Side-chain changes in a minibinder against Ycf3

The target is the photosystem I assembly protein Ycf3 from Synechococcales: MPRSQRNDNFIDKSFTVMADLILKVLPTNRRAKEAFAYYRDGMSAQADGEYAEALENYEEALKLEDDPNDKAFILYNMALVFASNGEHQKALDFYGRALELNSKMPQVLNNMAVIHHHLGSIAEENGDADEADRCYDLAADCWGKAIRLAPNNYIEAQNWLKTSGRGSVDVYF

The starting design is a 64-residue minibinder: MFSFISFLESMKEFLLHLLTKAFNAVIAKLKSSDDGNFPFLKELLEKIYNKMKKFIEDFFKKEQ

A model of the two together, with the target as the first chain:
Amino acid sequence: MPRSQRNDNFIDKSFTVMADLILKVLPTNRRAKEAFAYYRDGMSAQADGEYAEALENYEEALKLEDDPNDKAFILYNMALVFASNGEHQKALDFYGRALELNSKMPQVLNNMAVIHHHLGSIAEENGDADEADRCYDLAADCWGKAIRLAPNNYIEAQNWLKTSGRGSVDVYF
Amino acid sequence: MFSFISFLESMKEFLLHLLTKAFNAVIAKLKSSDDGNFPFLKELLEKIYNKMKKFIEDFFKKEQ
């Protein structure tokens, strides 16, 4: 097996063991345990690159999950699948839904910023300076928020904000 | 697109979320049944929580 696939299997098994140990301490009902089982199966499928299967399992987990923070994690993984398939607008929609349920997920904001920056670079290559600036401003807004939540992370984004003339990031610290 | 790194991050953040929920649940149970030992038990649980949090963070940092 490729080294990355072997590491994914080890990481997936390790995640499952750690999550199961922690869940034994939580007072969880049957419905919540079933939601987690679908979520875990979705993650296992996503790790294997079986994206349709991953989304099917995540949809079942969403139906069962009542905790908005847990829903936000499911939505985040669904957005990652859409982004991996190049479905940028769907990815942004699911990231936005995750952020509505849990506004303290810097990884969501960072991934939204990456998409906006990518769309901005495409617009720039196409000679659409107004669209490029709009996308880059959206990326800067998302990265500014992510950096405020996790100020020691996203060093590449911090550098881009400064070199692109969007350097209000220091104000957010 | 760095979807694999983001996926690893999603696993880490979910485990930390679960750990915090479990810590809060145990703290609440200890507080309701405390007969004078709560400050000691809370401090011990905080040490366990911080050790588990660091283990999770280090595990995923090693894997990138």

The site is a largely helical surface, with a greasy stretch around target Ile11, Phe15 and Met18, aromatics such as Phe73 and Tyr76, and the acidic Asp67 and Asp70. The binder's first helix makes most of the contacts, and its second reaches the greasy stretch. All structures and binding effects here are computed, not measured. Each variant is built on and compared with the reference, the best design so far. Residues are the binder's unless labelled as the target's.

On a quick pass, p.Leu8Ala/p.Glu13Asp seems binding-neutral in the prediction. Ala8 gives up leucine's packing on target Ile11, while Asp13 trades contact with target Phe73 for a hydrogen bond to target Gln107. Phe2 also finds new packing, so gains and losses may cancel. The starting design remains the reference.

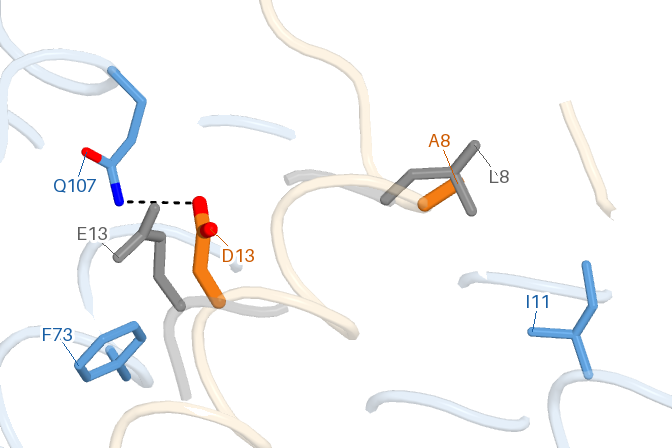
Mutations p.Leu8Ala/p.Glu13Asp with target Ile11, Phe73 and Gln107, showing old side chains in gray, new ones in orange and target residues in blue. Here and below, any dashes link polar atoms that lie close in one sampled model; the discussion ignores those that don't recur across predictions.

Next, p.Phe4Arg/p.His17Tyr is a predicted improvement on the reference. Phe4 merely rests against target Asp8, whereas Arg4 forms salt bridges with target Asp8 and Asp12, a more natural match for acids. Tyr17 keeps histidine's packing on target Asn69 and Phe73 and its hydrogen bond to target Asp70, and now packs against that aspartate too. Either could be responsible, and both carry forward.

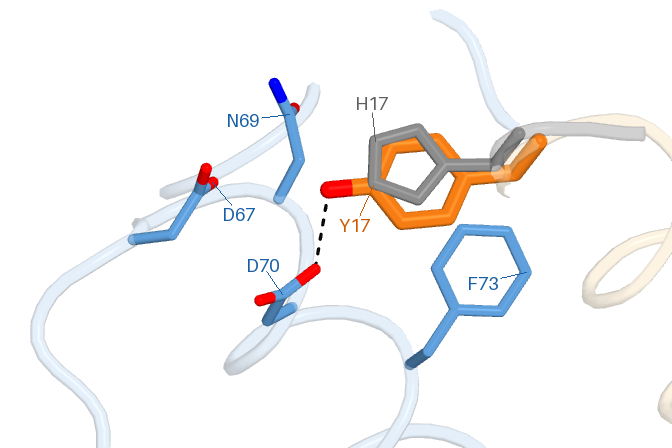
Mutation p.His17Tyr with target Asp67, Asn69, Asp70 and Phe73.

Binding-wise, p.Lys21Arg/p.Phe60Arg is predicted to be badly impaired. Lys21 bridges target Asp67 and Asp70, but Arg21 keeps only the Asp70 bridge. Arg60 loses phenylalanine's glancing contact with target Ile11 and Met18. The binder also shifts, breaking the bridge from Arg4 to target Asp8. Lysine may fit the acidic patch better, or a charge at 60 may disturb the helices' packing.

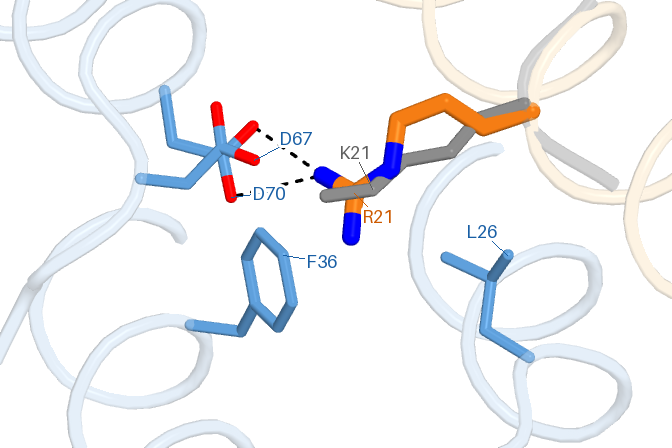
Mutation p.Lys21Arg with target Leu26, Phe36, Asp67 and Asp70.

The pair p.Glu13Gln/p.Phe14Val probably makes no difference to predicted binding. Gln13 lies against target Gln107 as glutamate does. Phe14 sits among target Phe15, Phe36, Tyr39 and Phe73; of these, valine keeps only Phe15, while adding target Tyr76. The binder moves, and new packing by Met1 and Phe2 may compensate. Neither mutation is kept.

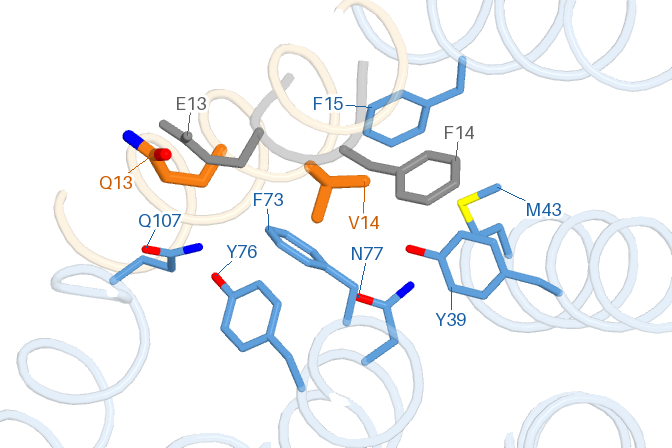
Mutations p.Phe14Val/p.Glu13Gln with target Phe15, Tyr39, Phe73, Gln107 and neighbors.

Modelled with the target, p.Glu63Leu/p.Gln64Met is seemingly a stronger binder, and becomes the reference. Leu63, ending the second helix, packs on target Ile11 as glutamate does, and a hydrocarbon plausibly suits that partner better. Position 64 has no persistent contact either way, and Phe59 loses target Ile11, so the contacts explain the gain only partly.

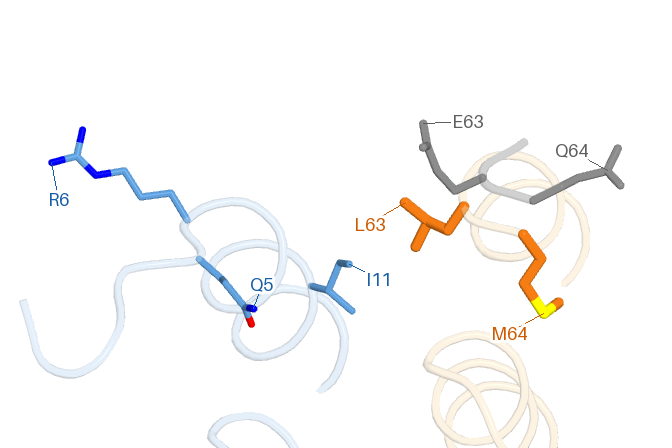
Mutations p.Glu63Leu/p.Gln64Met with target Gln5, Arg6 and Ile11.

A quick look at p.Ser10Phe/p.Tyr17Val says it hurts predicted binding severely. In the reference, Ser10 tucks against target Tyr76 and hydrogen-bonds to target Asn77, while Tyr17 bonds to target Asp70. Neither replacement side chain can make those bonds, and phenylalanine may not fit. The variant has no reliable placement, so its contacts cannot be read.

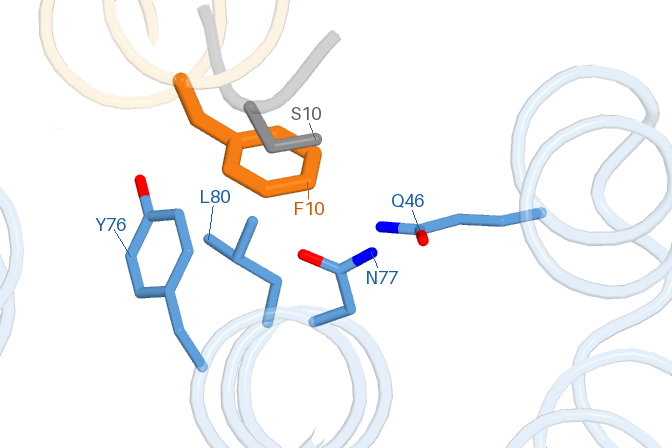
Mutation p.Ser10Phe with target Gln46, Tyr76, Asn77 and Leu80.

Against the target, p.Ser6Thr/p.Ala22Phe is a large predicted regression. Thr6 keeps serine's contact with target Leu80, and Phe22 adds target Pro27 to alanine's partners, target Val25 and Leu26. However, Phe14, Leu18 and Leu19 lose target Phe73, Ala19 and Ile22 respectively, though other contacts appear. The bulky ring may lever the helix out of place, but threonine could contribute.

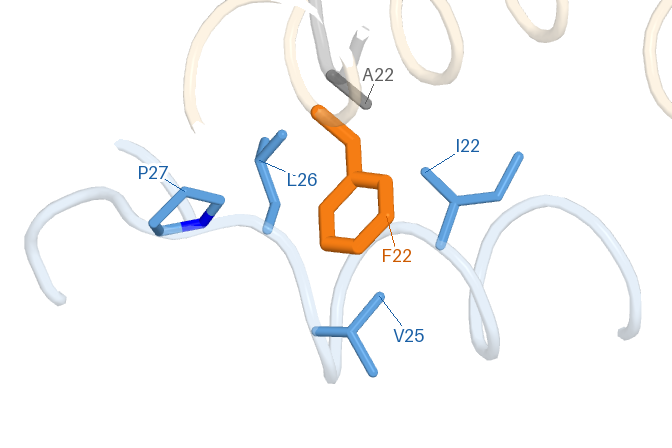
Mutation p.Ala22Phe with target Ile22, Val25, Leu26 and Pro27.

For p.Ser6Met/p.Ala25Tyr, predicted binding is improved. Met6 still meets target Leu80, and its longer, flexible chain also reaches target Asn111 and Val114. Ala25 only grazes target Leu26 and Pro27, whereas Tyr25 packs against both. Each plausibly covers nonpolar surface that the smaller residue leaves open, and both join the reference.

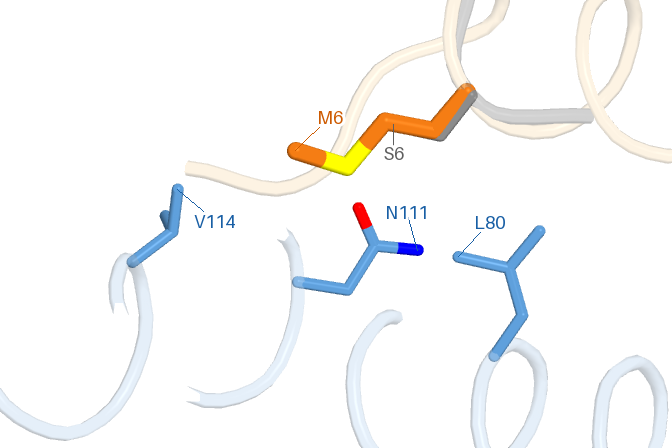
Mutation p.Ser6Met with target Leu80, Asn111 and Val114.

The combination p.Met11Gln/p.Phe14Tyr probably leaves modelled binding where it is. Gln11 keeps target Phe15 but loses methionine's contacts with target Ile11 and Met43. Tyr14 retains phenylalanine's aromatic partners, suggesting room for a hydroxyl. The reference stays.

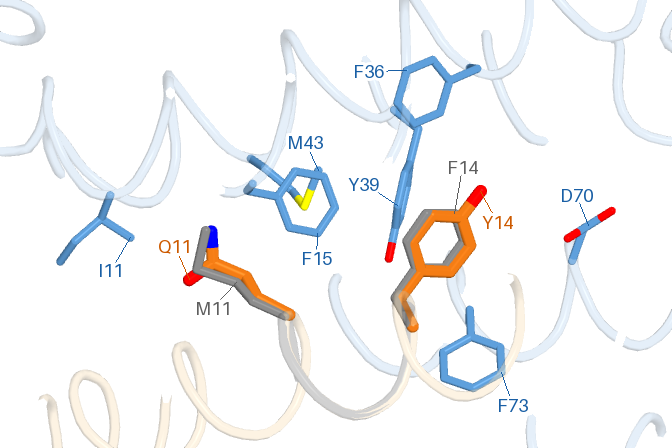
Mutations p.Phe14Tyr/p.Met11Gln with target Ile11, Phe15, Phe36, Tyr39, Met43, Asp70 and Phe73.

In the modelled complex, p.Phe14Ala/p.Phe59Leu is seemingly a weaker binder. Ala14 touches only target Phe15 in the aromatic cluster, and Leu59 keeps target Met18 but loses target Phe10 and Ser14. Leu18 also loses target Leu23. Thinner packing is the likely cost; valine's earlier showing suggests position 14 can shrink, though perhaps not this far.

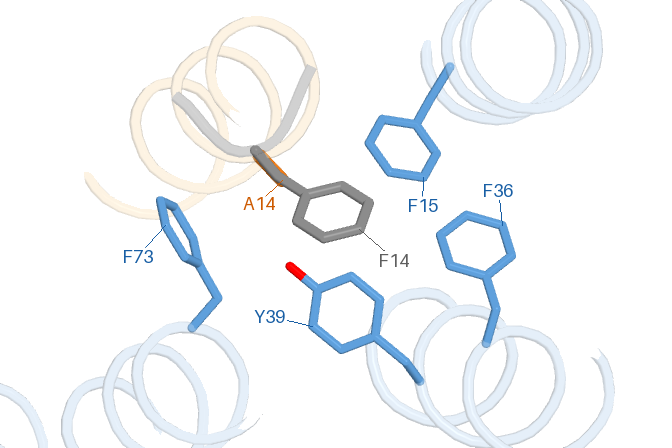
Mutation p.Phe14Ala with target Phe15, Phe36, Tyr39 and Phe73.

At a glance, p.Glu13Ala/p.Phe14Tyr seems neutral for predicted binding and is not kept. Ala13 still touches target Gln107, and Tyr14 again preserves the aromatic contacts. The acid at 13 appears dispensable.

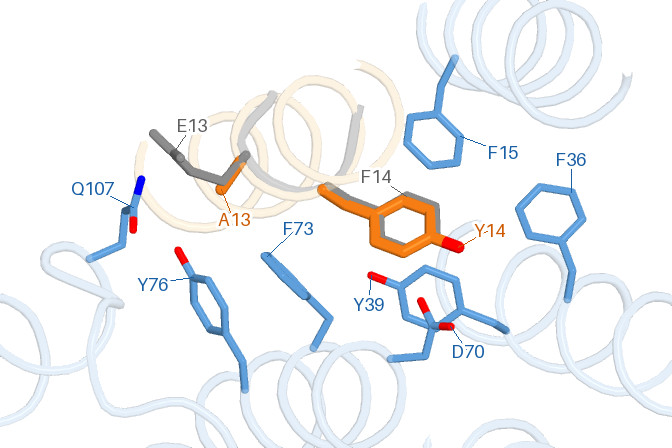
Mutations p.Phe14Tyr/p.Glu13Ala with target Phe15, Phe36, Tyr39, Phe73, Gln107 and neighbors.

With p.Phe7Ile/p.Ser10Tyr, the prediction is a steep regression from the reference, with no trustworthy bound arrangement. Phe7 ordinarily nestles among target Met43, Gln46, Ala47 and Leu80, which branched isoleucine may fill poorly. Tyr10 again puts a ring where serine fits against target Tyr76 and Asn77. Either could upset the interface.

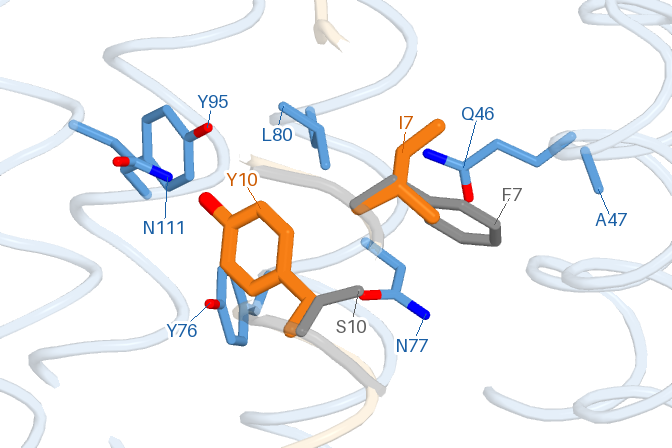
Mutations p.Phe7Ile/p.Ser10Tyr laid onto the reference pose, with target Gln46, Ala47, Tyr76, Asn77, Leu80 and neighbors.

As for binding, p.Ser10Glu/p.Glu13Arg is computed to be heavily impaired, and cannot be placed with confidence. Glu10 brings length and charge to serine's spot by target Asn77, and Arg13 reverses the charge beside target Gln107. Position 13 has accepted aspartate, glutamine and alanine, while every variant replacing Ser10 has lost its placement. That points to position 10, though it is never changed alone.

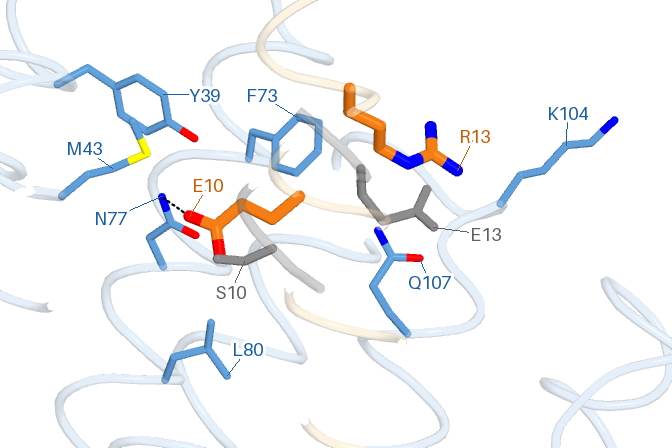
Mutations p.Ser10Glu/p.Glu13Arg with target Phe73, Asn77, Leu80, Gln107 and neighbors.

The pair p.Leu15Gln/p.Ile56Val probably impairs binding, going by the model. Gln15 puts a polar amide against target Phe15 and Met18 and loses leucine's contact with target Ala19. Val56 loses isoleucine's faint touch on target Met18 and Ile22. Both leave this greasy stretch less well covered, which may explain the drop.

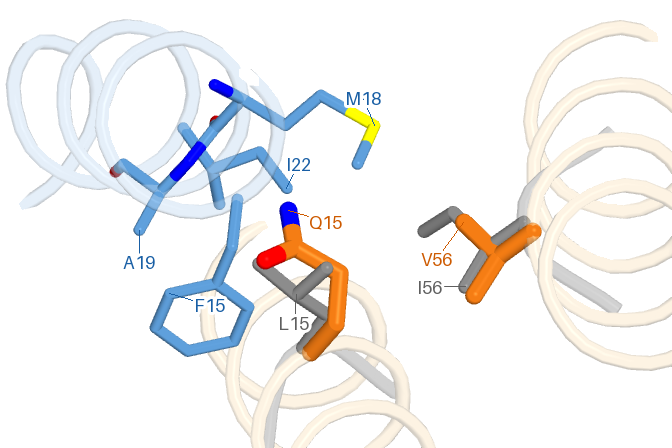
Mutations p.Leu15Gln/p.Ile56Val with target Phe15, Met18, Ala19 and Ile22.

Modelled in complex, p.Phe7Ser/p.Met11Phe is seemingly a far weaker binder. Ser7 only brushes target Gln46, abandoning the rest of phenylalanine's pocket, while Phe11 keeps methionine's partners, target Ile11, Phe15 and Met43. Phe2 and Met6 also lose packing. The emptied pocket is the likelier cause, although extra bulk at 11 could matter.

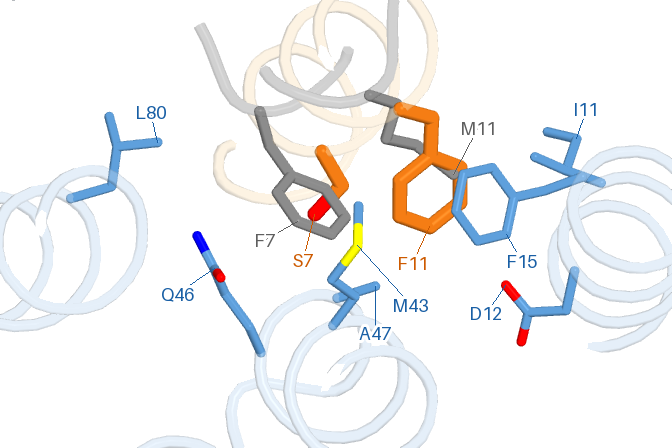
Mutations p.Met11Phe/p.Phe7Ser with target Ile11, Phe15, Met43, Gln46, Ala47, Leu80 and neighbors.

A quick pass on p.Met1Gln/p.Phe59Ala finds it roughly binding-neutral in the model. Gln1 loses methionine's packing on target His88, Val114, Ile115 and His118, and Ala59 leaves target Phe10, Ser14 and Met18. Ser3 gains a hydrogen bond to target Ser84, but other contacts go too, so the contacts hardly explain the tie. It does hint that position 14 drives the earlier p.Phe14Ala/p.Phe59Leu loss. The reference stands.

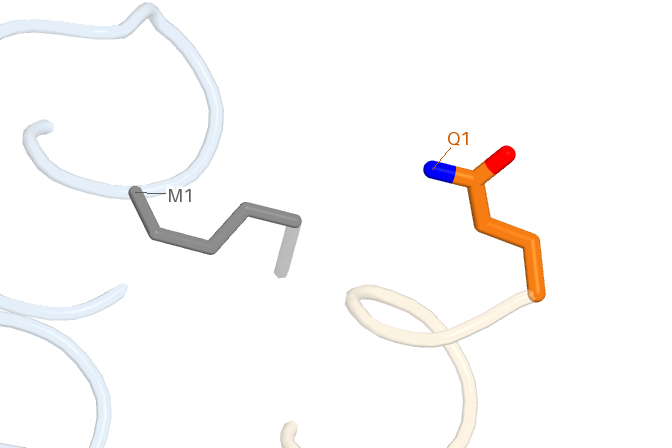
Mutation p.Met1Gln, with the old binder laid onto the new pose and no target residue near enough to draw.

The best design overall carries p.Phe4Arg/p.Ser6Met/p.His17Tyr/p.Ala25Tyr/p.Glu63Leu/p.Gln64Met. It has a confidently modelled interface and is predicted to bind far better than the start.

Its sequence is: MFSRIMFLESMKEFLLYLLTKAFNYVIAKLKSSDDGNFPFLKELLEKIYNKMKKFIEDFFKKLM

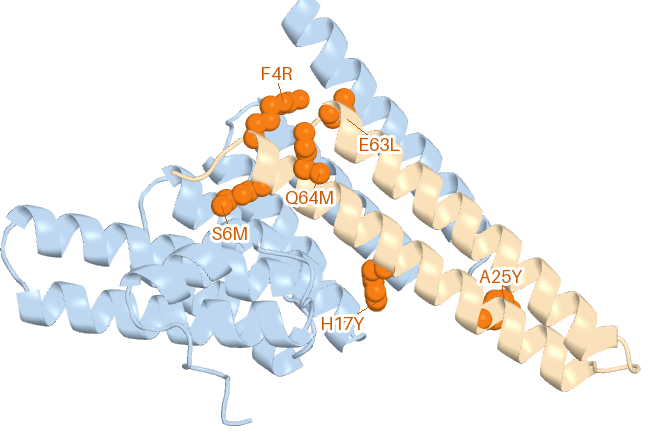
The final complex, with the target pale blue, the binder pale orange and side chains that differ from the start as orange spheres.

Bearing in mind that every mutation comes paired, the predictions favor an interface carried by the first helix. They favor phenylalanine at 7 in the pocket by target Met43 and Leu80, a small hydrogen-bonding serine at 10 by target Asn77, phenylalanine or tyrosine at 14 in the aromatic cluster (valine is tolerated), and leucine at 15 on the greasy stretch. The target's acids appear to suit Arg4, Tyr17 and Lys21, and its outlying nonpolar surfaces Met6, Tyr25 and Leu63. Positions 1, 8, 11, 13 and 59 look more forgiving. The predictions argue against bulk or charge at 10, smaller residues at 7, alanine at 14, polarity at 15, a large ring at 22, and arginines at 21 and 60 together.